# Nanobody substitutions against a HotDog ACOT-type domain

The target was a HotDog ACOT-type domain-containing protein from Bacteroidota.

Target sequence: MEERIRKTVTRQCRAIFPNTLNANNTLFGGEAMKWMDEVAYITATRFTRQKMFTLKTEDIKFLKSISPNSIVEVIGKVEKADPIKLRVILEMYSEDMYSDSREKVMESVFIFVALNDHNKPVRIDYSRLEQEFELV

Starting nanobody, numbered sequentially along the chain: QLQLVESGGGLVQPGGSLRLSCEASGFTFSLDIMGWYRQAPGKQRELVAFITSIGKGVYADSVKGRFTISRDNAKNTVYLQMNSLRPEDTAIYYCAAFEVTDEEIDGYWGKGTPVTVSS

Co-folded model of the target and the binder:
Amino acid sequence: MEERIRKTVTRQCRAIFPNTLNANNTLFGGEAMKWMDEVAYITATRFTRQKMFTLKTEDIKFLKSISPNSIVEVIGKVEKADPIKLRVILEMYSEDMYSDSREKVMESVFIFVALNDHNKPVRIDYSRLEQEFELV
Amino acid sequence: QLQLVESGGGLVQPGGSLRLSCEASGFTFSLDIMGWYRQAPGKQRELVAFITSIGKGVYADSVKGRFTISRDNAKNTVYLQMNSLRPEDTAIYYCAAFEVTDEEIDGYWGKGTPVTVSS
């Protein structure tokens, strides 16, 4: 579990330019949540290799606004792997393009459930992870 | 005691519309997922649409753009707006609800409401 959690950490970076922002020169909170959902989904999928679906989000913290001329990094990591639910912690950092300043701007927990081929919620099958441990 | 009660089914012409409703009663806990499955004669039950308590939905490819699922958490009620109905939409439509806990998934099903699309 711990090795797979580390191996499936997902990072995505995006540059934020002035002409891609809303009229208030800040990133829409909805757009930020979309990016976090995408990274969370990738993290959950890499971890389980099953059809994963976001059940809900928890502990959403909007710490700071995202300014133009920044680099945004979204980081997803499995926090807890239960038989039914997978918890993925999401953090978003903003760094200035032209200095070493970097700060956390958002965090949240995304909770996933597995779906079968008929889109019915099912228990997460961790037996594939056990096979991967033996190959290492 | 625990009940899912569907309503709104019936006979409709191709191109017509129906709105299905399903009210959940007798539950002392939050239903994480509510939705609709359907079964045509001689076929397996298939997903039509479901929606989570936070409003995130899934649709079968065959109904995307024609059907809209919505949910009223205060009333524990899920709705399915079915537009541009086709004969192949003919089926018994079942309300479904799932409670997702840390240890189990509990599924609940209504009795079903028939929908017939025929000229």

The structures, and whether each change strengthened or weakened binding, were computed predictions that no experiment checked.

## CDR2 and CDR3

We began with S53T, which scored above the starting nanobody. Neither serine nor threonine at this CDR2 position kept a stable contact with the target, so the contacts did not explain the predicted gain. This variant became the working design.

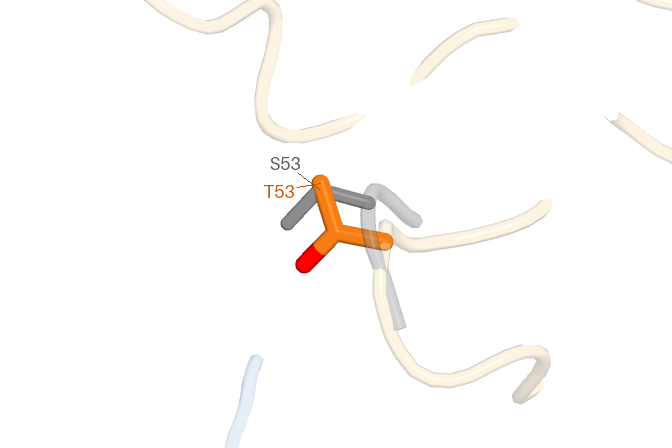
S53T has no target residue near enough to draw; close-ups show the old side chain in gray, the new in orange and target residues in blue. Only one of the repeated predictions is pictured each time, with dashes for its possible hydrogen bonds; a bond that most other predictions lack is treated as absent in the text.

Round two, I105L, came out behind in the prediction and was dropped. Both side chains lay against target I84, P121 and V122, and binder V100 added a contact with I84. This nonpolar patch may have suited isoleucine's branching better.

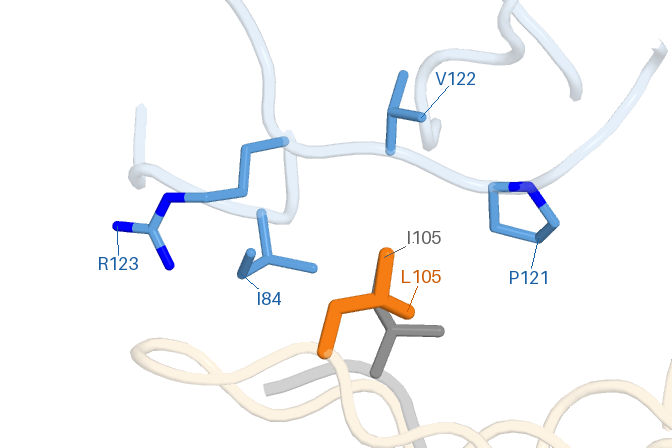
I105L is shown with target I84, P121, V122 and R123.

## CDR1 and the nonpolar contacts of CDR2 and CDR3

D32Y brought a large predicted loss and was not kept. The CDR1 aspartate had only grazed target L55 and K56. With tyrosine, the complex could not be modelled reliably, so crowding by the ring was only a guess.

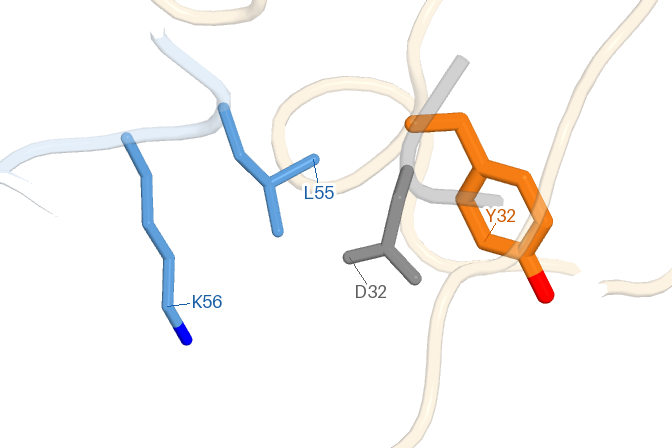
D32Y appears beside target L55 and K56.

In round four, T52P+I105E scored far below the working design. Binder T52 had rested on target F53 and L55, and I105 on its nonpolar patch, but the variant had no dependable placement. Proline might have distorted CDR2, or glutamate might have put a charge among hydrocarbons. Neither could be blamed alone, and both were discarded.

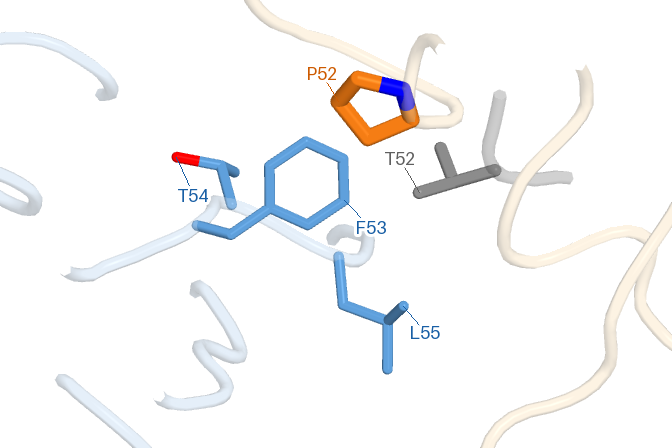
T52P is drawn with target F53, T54 and L55.

## Aromatic side chains across the loops

F98W gave a predicted gain and joined the working design. Both rings at this CDR3 position leaned on target K120 and P121. Tryptophan perhaps covered the lysine's carbon chain and the proline a little differently, although it found no new partner.

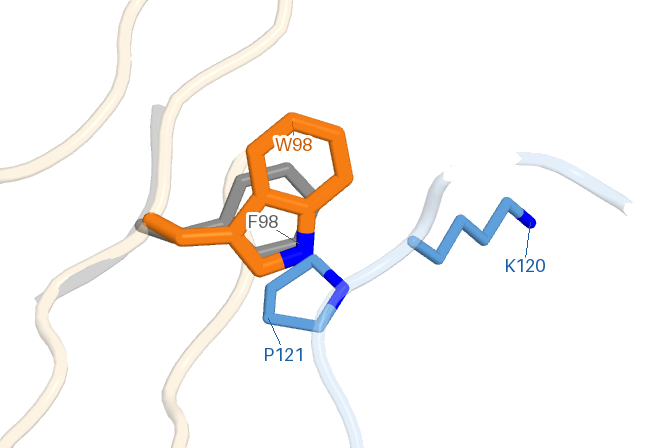
F98W is seen with target K120 and P121.

F50Y was expected to hurt, so phenylalanine stayed. The CDR2 ring traded target F53 and L115 for N119, touching it and hydrogen bonding to its backbone, while binder I33 lost target P121. The new polar bond apparently did not repay the nonpolar packing given up.

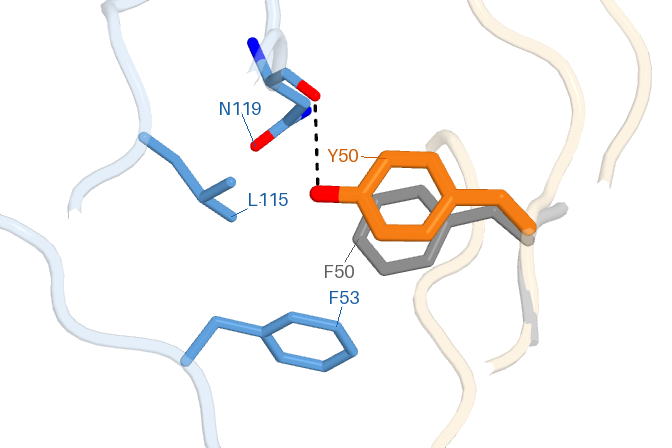
F50Y is shown with target F53, L115 and N119.

Round seven, D32F, came out far behind in the prediction and was rejected. The aspartate by then rested on target L55, whereas phenylalanine held no lasting contact. Binder I33, K56 and V100 also lost their packing with target P121, F53 and L55, respectively. Together with D32Y, this suggested that a bulky ring here unsettled the wider interface.

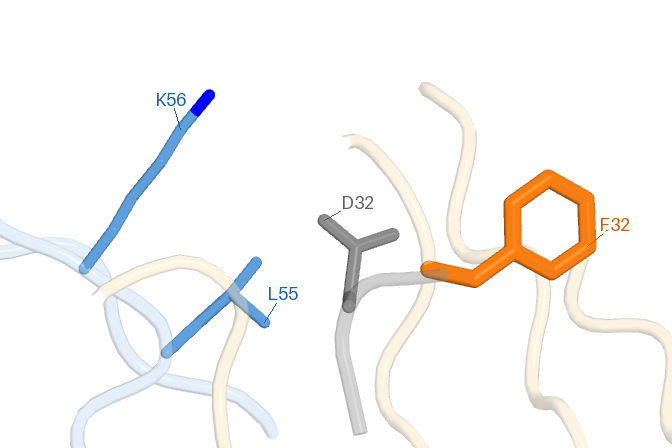
D32F appears with target L55 and K56.

F50V+I105Y produced a large predicted loss, and neither substitution was retained. Valine kept target F53 but no longer reached L115, which binder V58 picked up. Tyrosine kept the partners of I105 and added a hydrogen bond to the backbone of target V122, yet binder Y37 lost its own to the backbone of target N119. Shrinking one side chain, enlarging the other, or both could have shifted the fit.

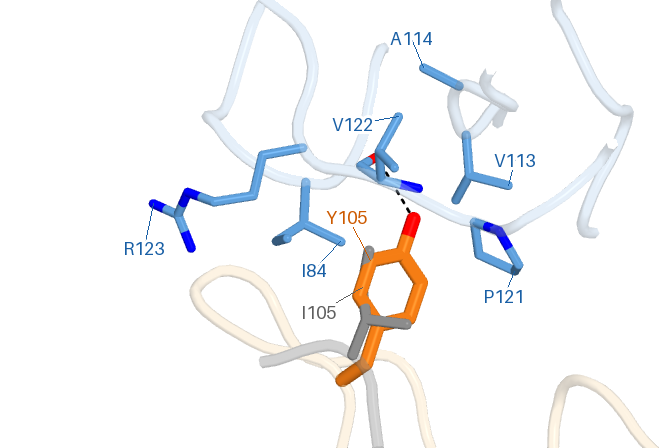
I105Y is drawn among target I84, V113, A114, P121, V122 and R123.

## Along CDR3

E103D left the prediction about level and was not adopted. Glutamate had been only brushing target I84 and R123, while the aspartate variant formed a backbone hydrogen bond with R123. The charge was preserved, and that bond brought no evident advantage.

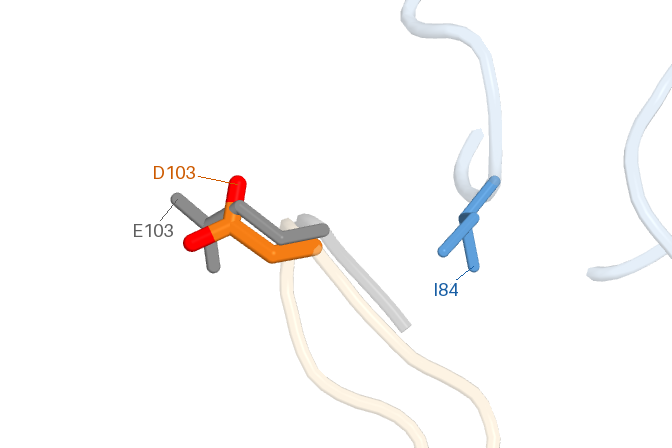
E103D is shown beside target I84.

In round ten, W98Q scored about the same as the working design, which kept tryptophan. Glutamine held target P121 but let go of K120, and the binder's framework residues Y37 and L47 lost target N119. New contacts may have compensated, including a salt bridge from binder D32 to target K56. A ring therefore seemed dispensable here.

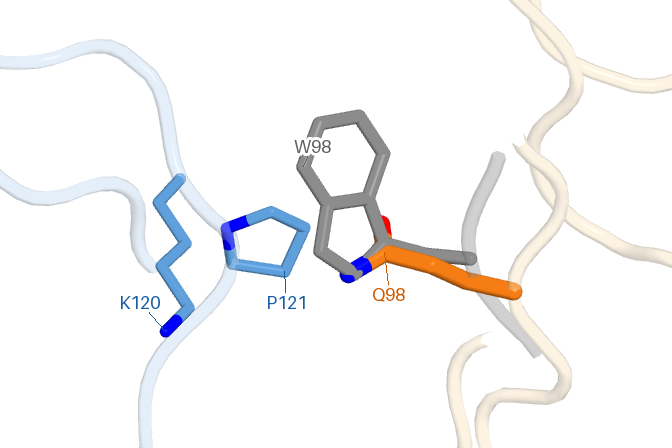
W98Q appears with target K120 and P121.

T101S made no appreciable predicted difference, and threonine remained. Both residues merely skimmed target I84 and K85, so the missing methyl group probably had little to do at the interface.

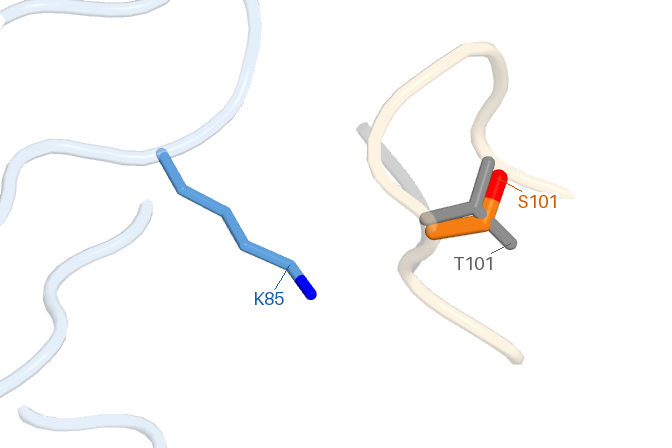
T101S is seen next to target K85.

I105W was expected to hurt badly and was set aside. Tryptophan still met target I84 and P121 but lost V122. Binder I33 and W98 came off target P121, and binder Y37 lost its hydrogen bond to target N119. The large ring seemed to displace its neighbours, so being hydrophobic was not sufficient.

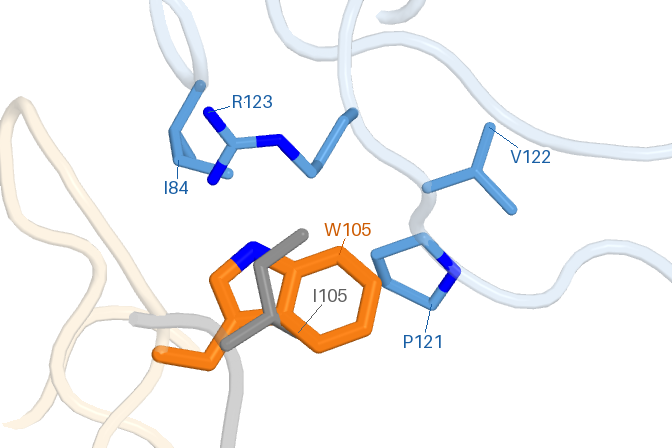
I105W is drawn with target I84, P121, V122 and R123.

## CDR2 at the target strand, with CDR3 alongside

G57D+I105L came out roughly even in the prediction and was not carried forward. Binder position 57 stayed at the fringe of target F53, and leucine kept isoleucine's partners. Binder D32 lost target L55, and V100 lost its backbone hydrogen bond to target K85. Leucine alone had scored lower in an earlier design, and the contacts did not reveal why this pair was tolerated.

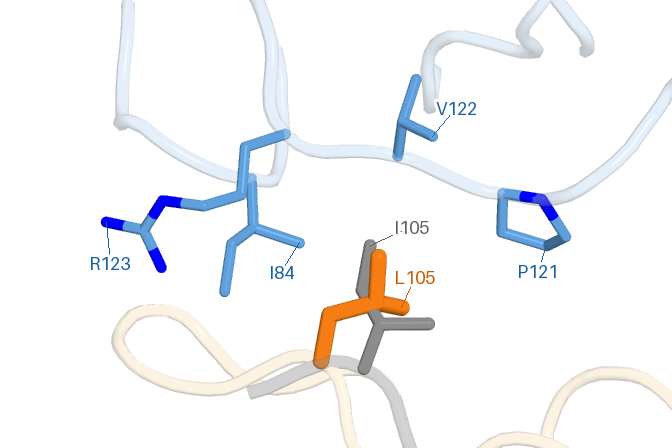
I105L appears among target I84, P121, V122 and R123.

Round fourteen, T52A+V58L, came out ahead in the prediction, and both substitutions entered the working design. Alanine kept threonine's contacts with target F53 and L55, while leucine kept F53 and also reached K51. Binder I33, I54 and V100 gained target F53, L55 and V113, respectively. In exchange, binder D32 lost target L55, I33 lost target P121, and V100 lost its backbone bond to target K85. A smaller residue paired with a longer one may have seated CDR2 more snugly on the strand, but neither was tested alone.

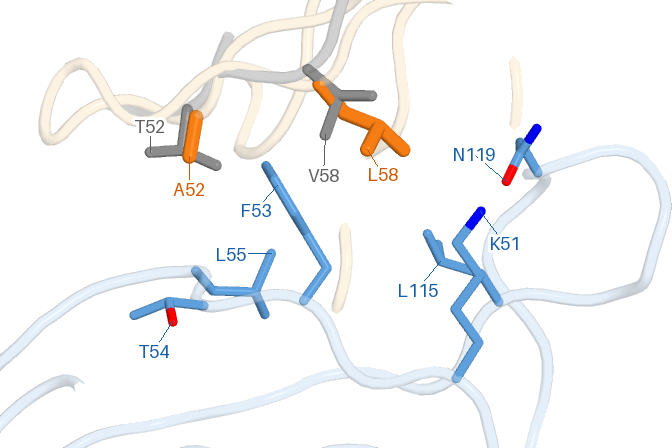
T52A+V58L is shown with target K51, F53, T54, L55, L115 and N119.

T101V scored below the new working design and was dropped. Valine, like threonine, hardly met target I84 and K85, but binder V100 lost target V113. Since serine had been tolerated, a hydroxyl may have helped this part of CDR3 hold its shape or face water.

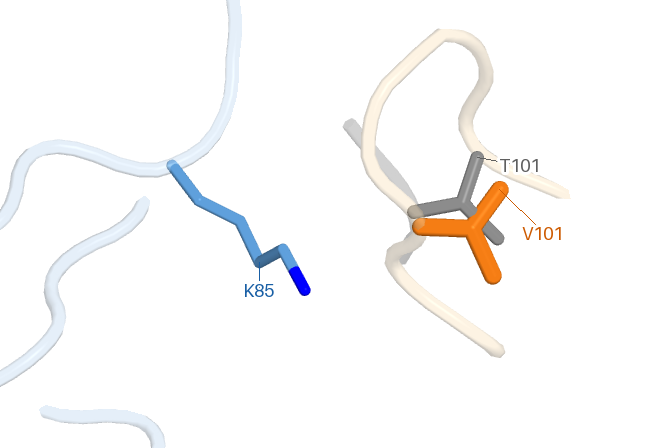
T101V is drawn beside target K85.

G57T yielded neither a predicted gain nor a loss, so glycine stayed. Both residues made only glancing contact with target F53. Binder K56 gained packing against target T54, with no apparent benefit.

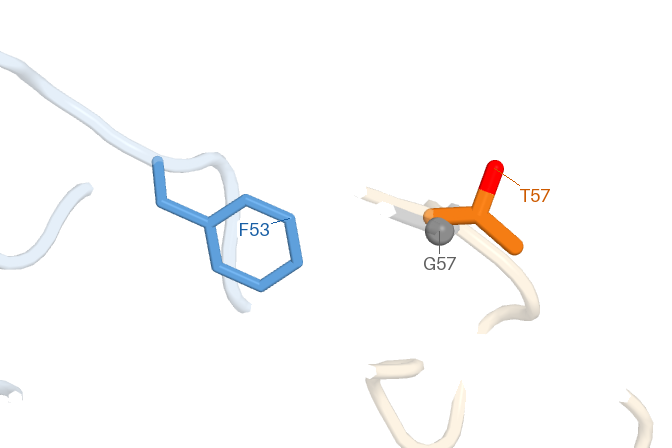
G57T is seen with target F53.

W98F scored level with the working design, and tryptophan was retained. Either ring lay against target K120 and P121, and binder K56 again picked up target T54. Tryptophan's earlier edge may have depended on the surrounding sequence, though the contacts did not settle this.

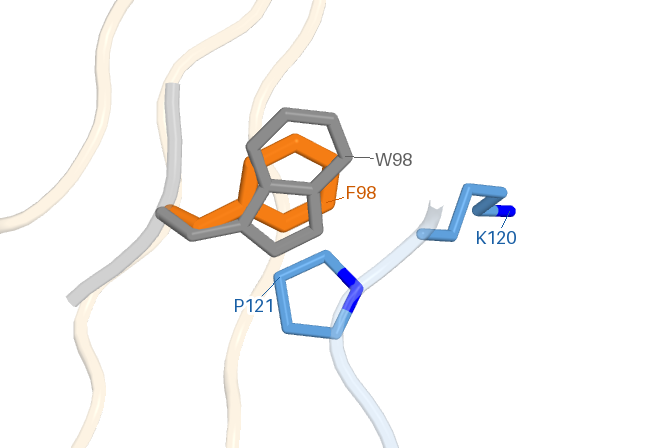
W98F appears beside target K120 and P121.

## The whole interface

The best design overall carried T52A+S53T+V58L+F98W. It scored far above the start, and its interface was modelled with confidence.

Final sequence: QLQLVESGGGLVQPGGSLRLSCEASGFTFSLDIMGWYRQAPGKQRELVAFIATIGKGLYADSVKGRFTISRDNAKNTVYLQMNSLRPEDTAIYYCAAWEVTDEEIDGYWGKGTPVTVSS

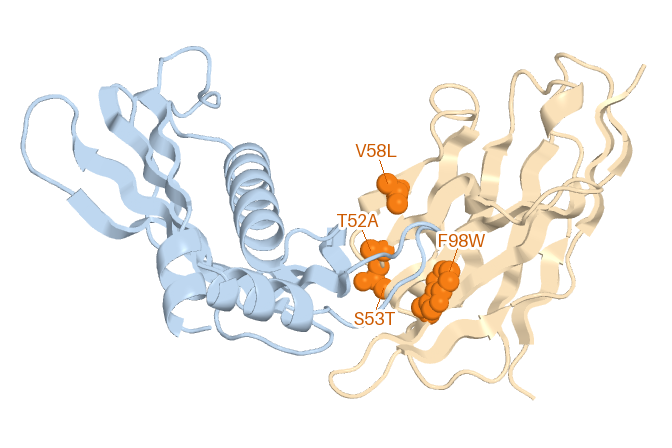
The final complex shows the target in pale blue and the binder in pale orange, with the side chains of T52A+S53T+V58L+F98W as orange spheres.

So what did this target want? The predictions favored close nonpolar packing over target F53 and L55, supplied by binder I33, F50, A52, I54, L58 and V100. Phenylalanine suited binder position 50, where it also reached target L115, and a small residue at 52 worked together with leucine at 58. Threonine was preferred at binder position 53 for reasons the contacts left open.

At target I84, P121 and V122, the predictions favored a medium-sized aliphatic residue at binder position 105, most dependably isoleucine. Binder position 98 was more permissive, accepting tryptophan, phenylalanine or glutamine depending on the background, while 101 did best with a small side chain bearing a hydroxyl. Salt bridges from binder K56 to target D37 and from binder D102 to target K85 accompanied this packing, as did the hydrogen bond from binder Y37 to target N119, although none of these positions was varied.

The predictions argued against aromatic rings at binder position 32, tyrosine at 50, valine at 101 and tryptophan at 105, along with the pairs T52P+I105E and F50V+I105Y. An added hydrogen bond or a larger side chain was no guarantee of better predicted binding when existing contacts were lost.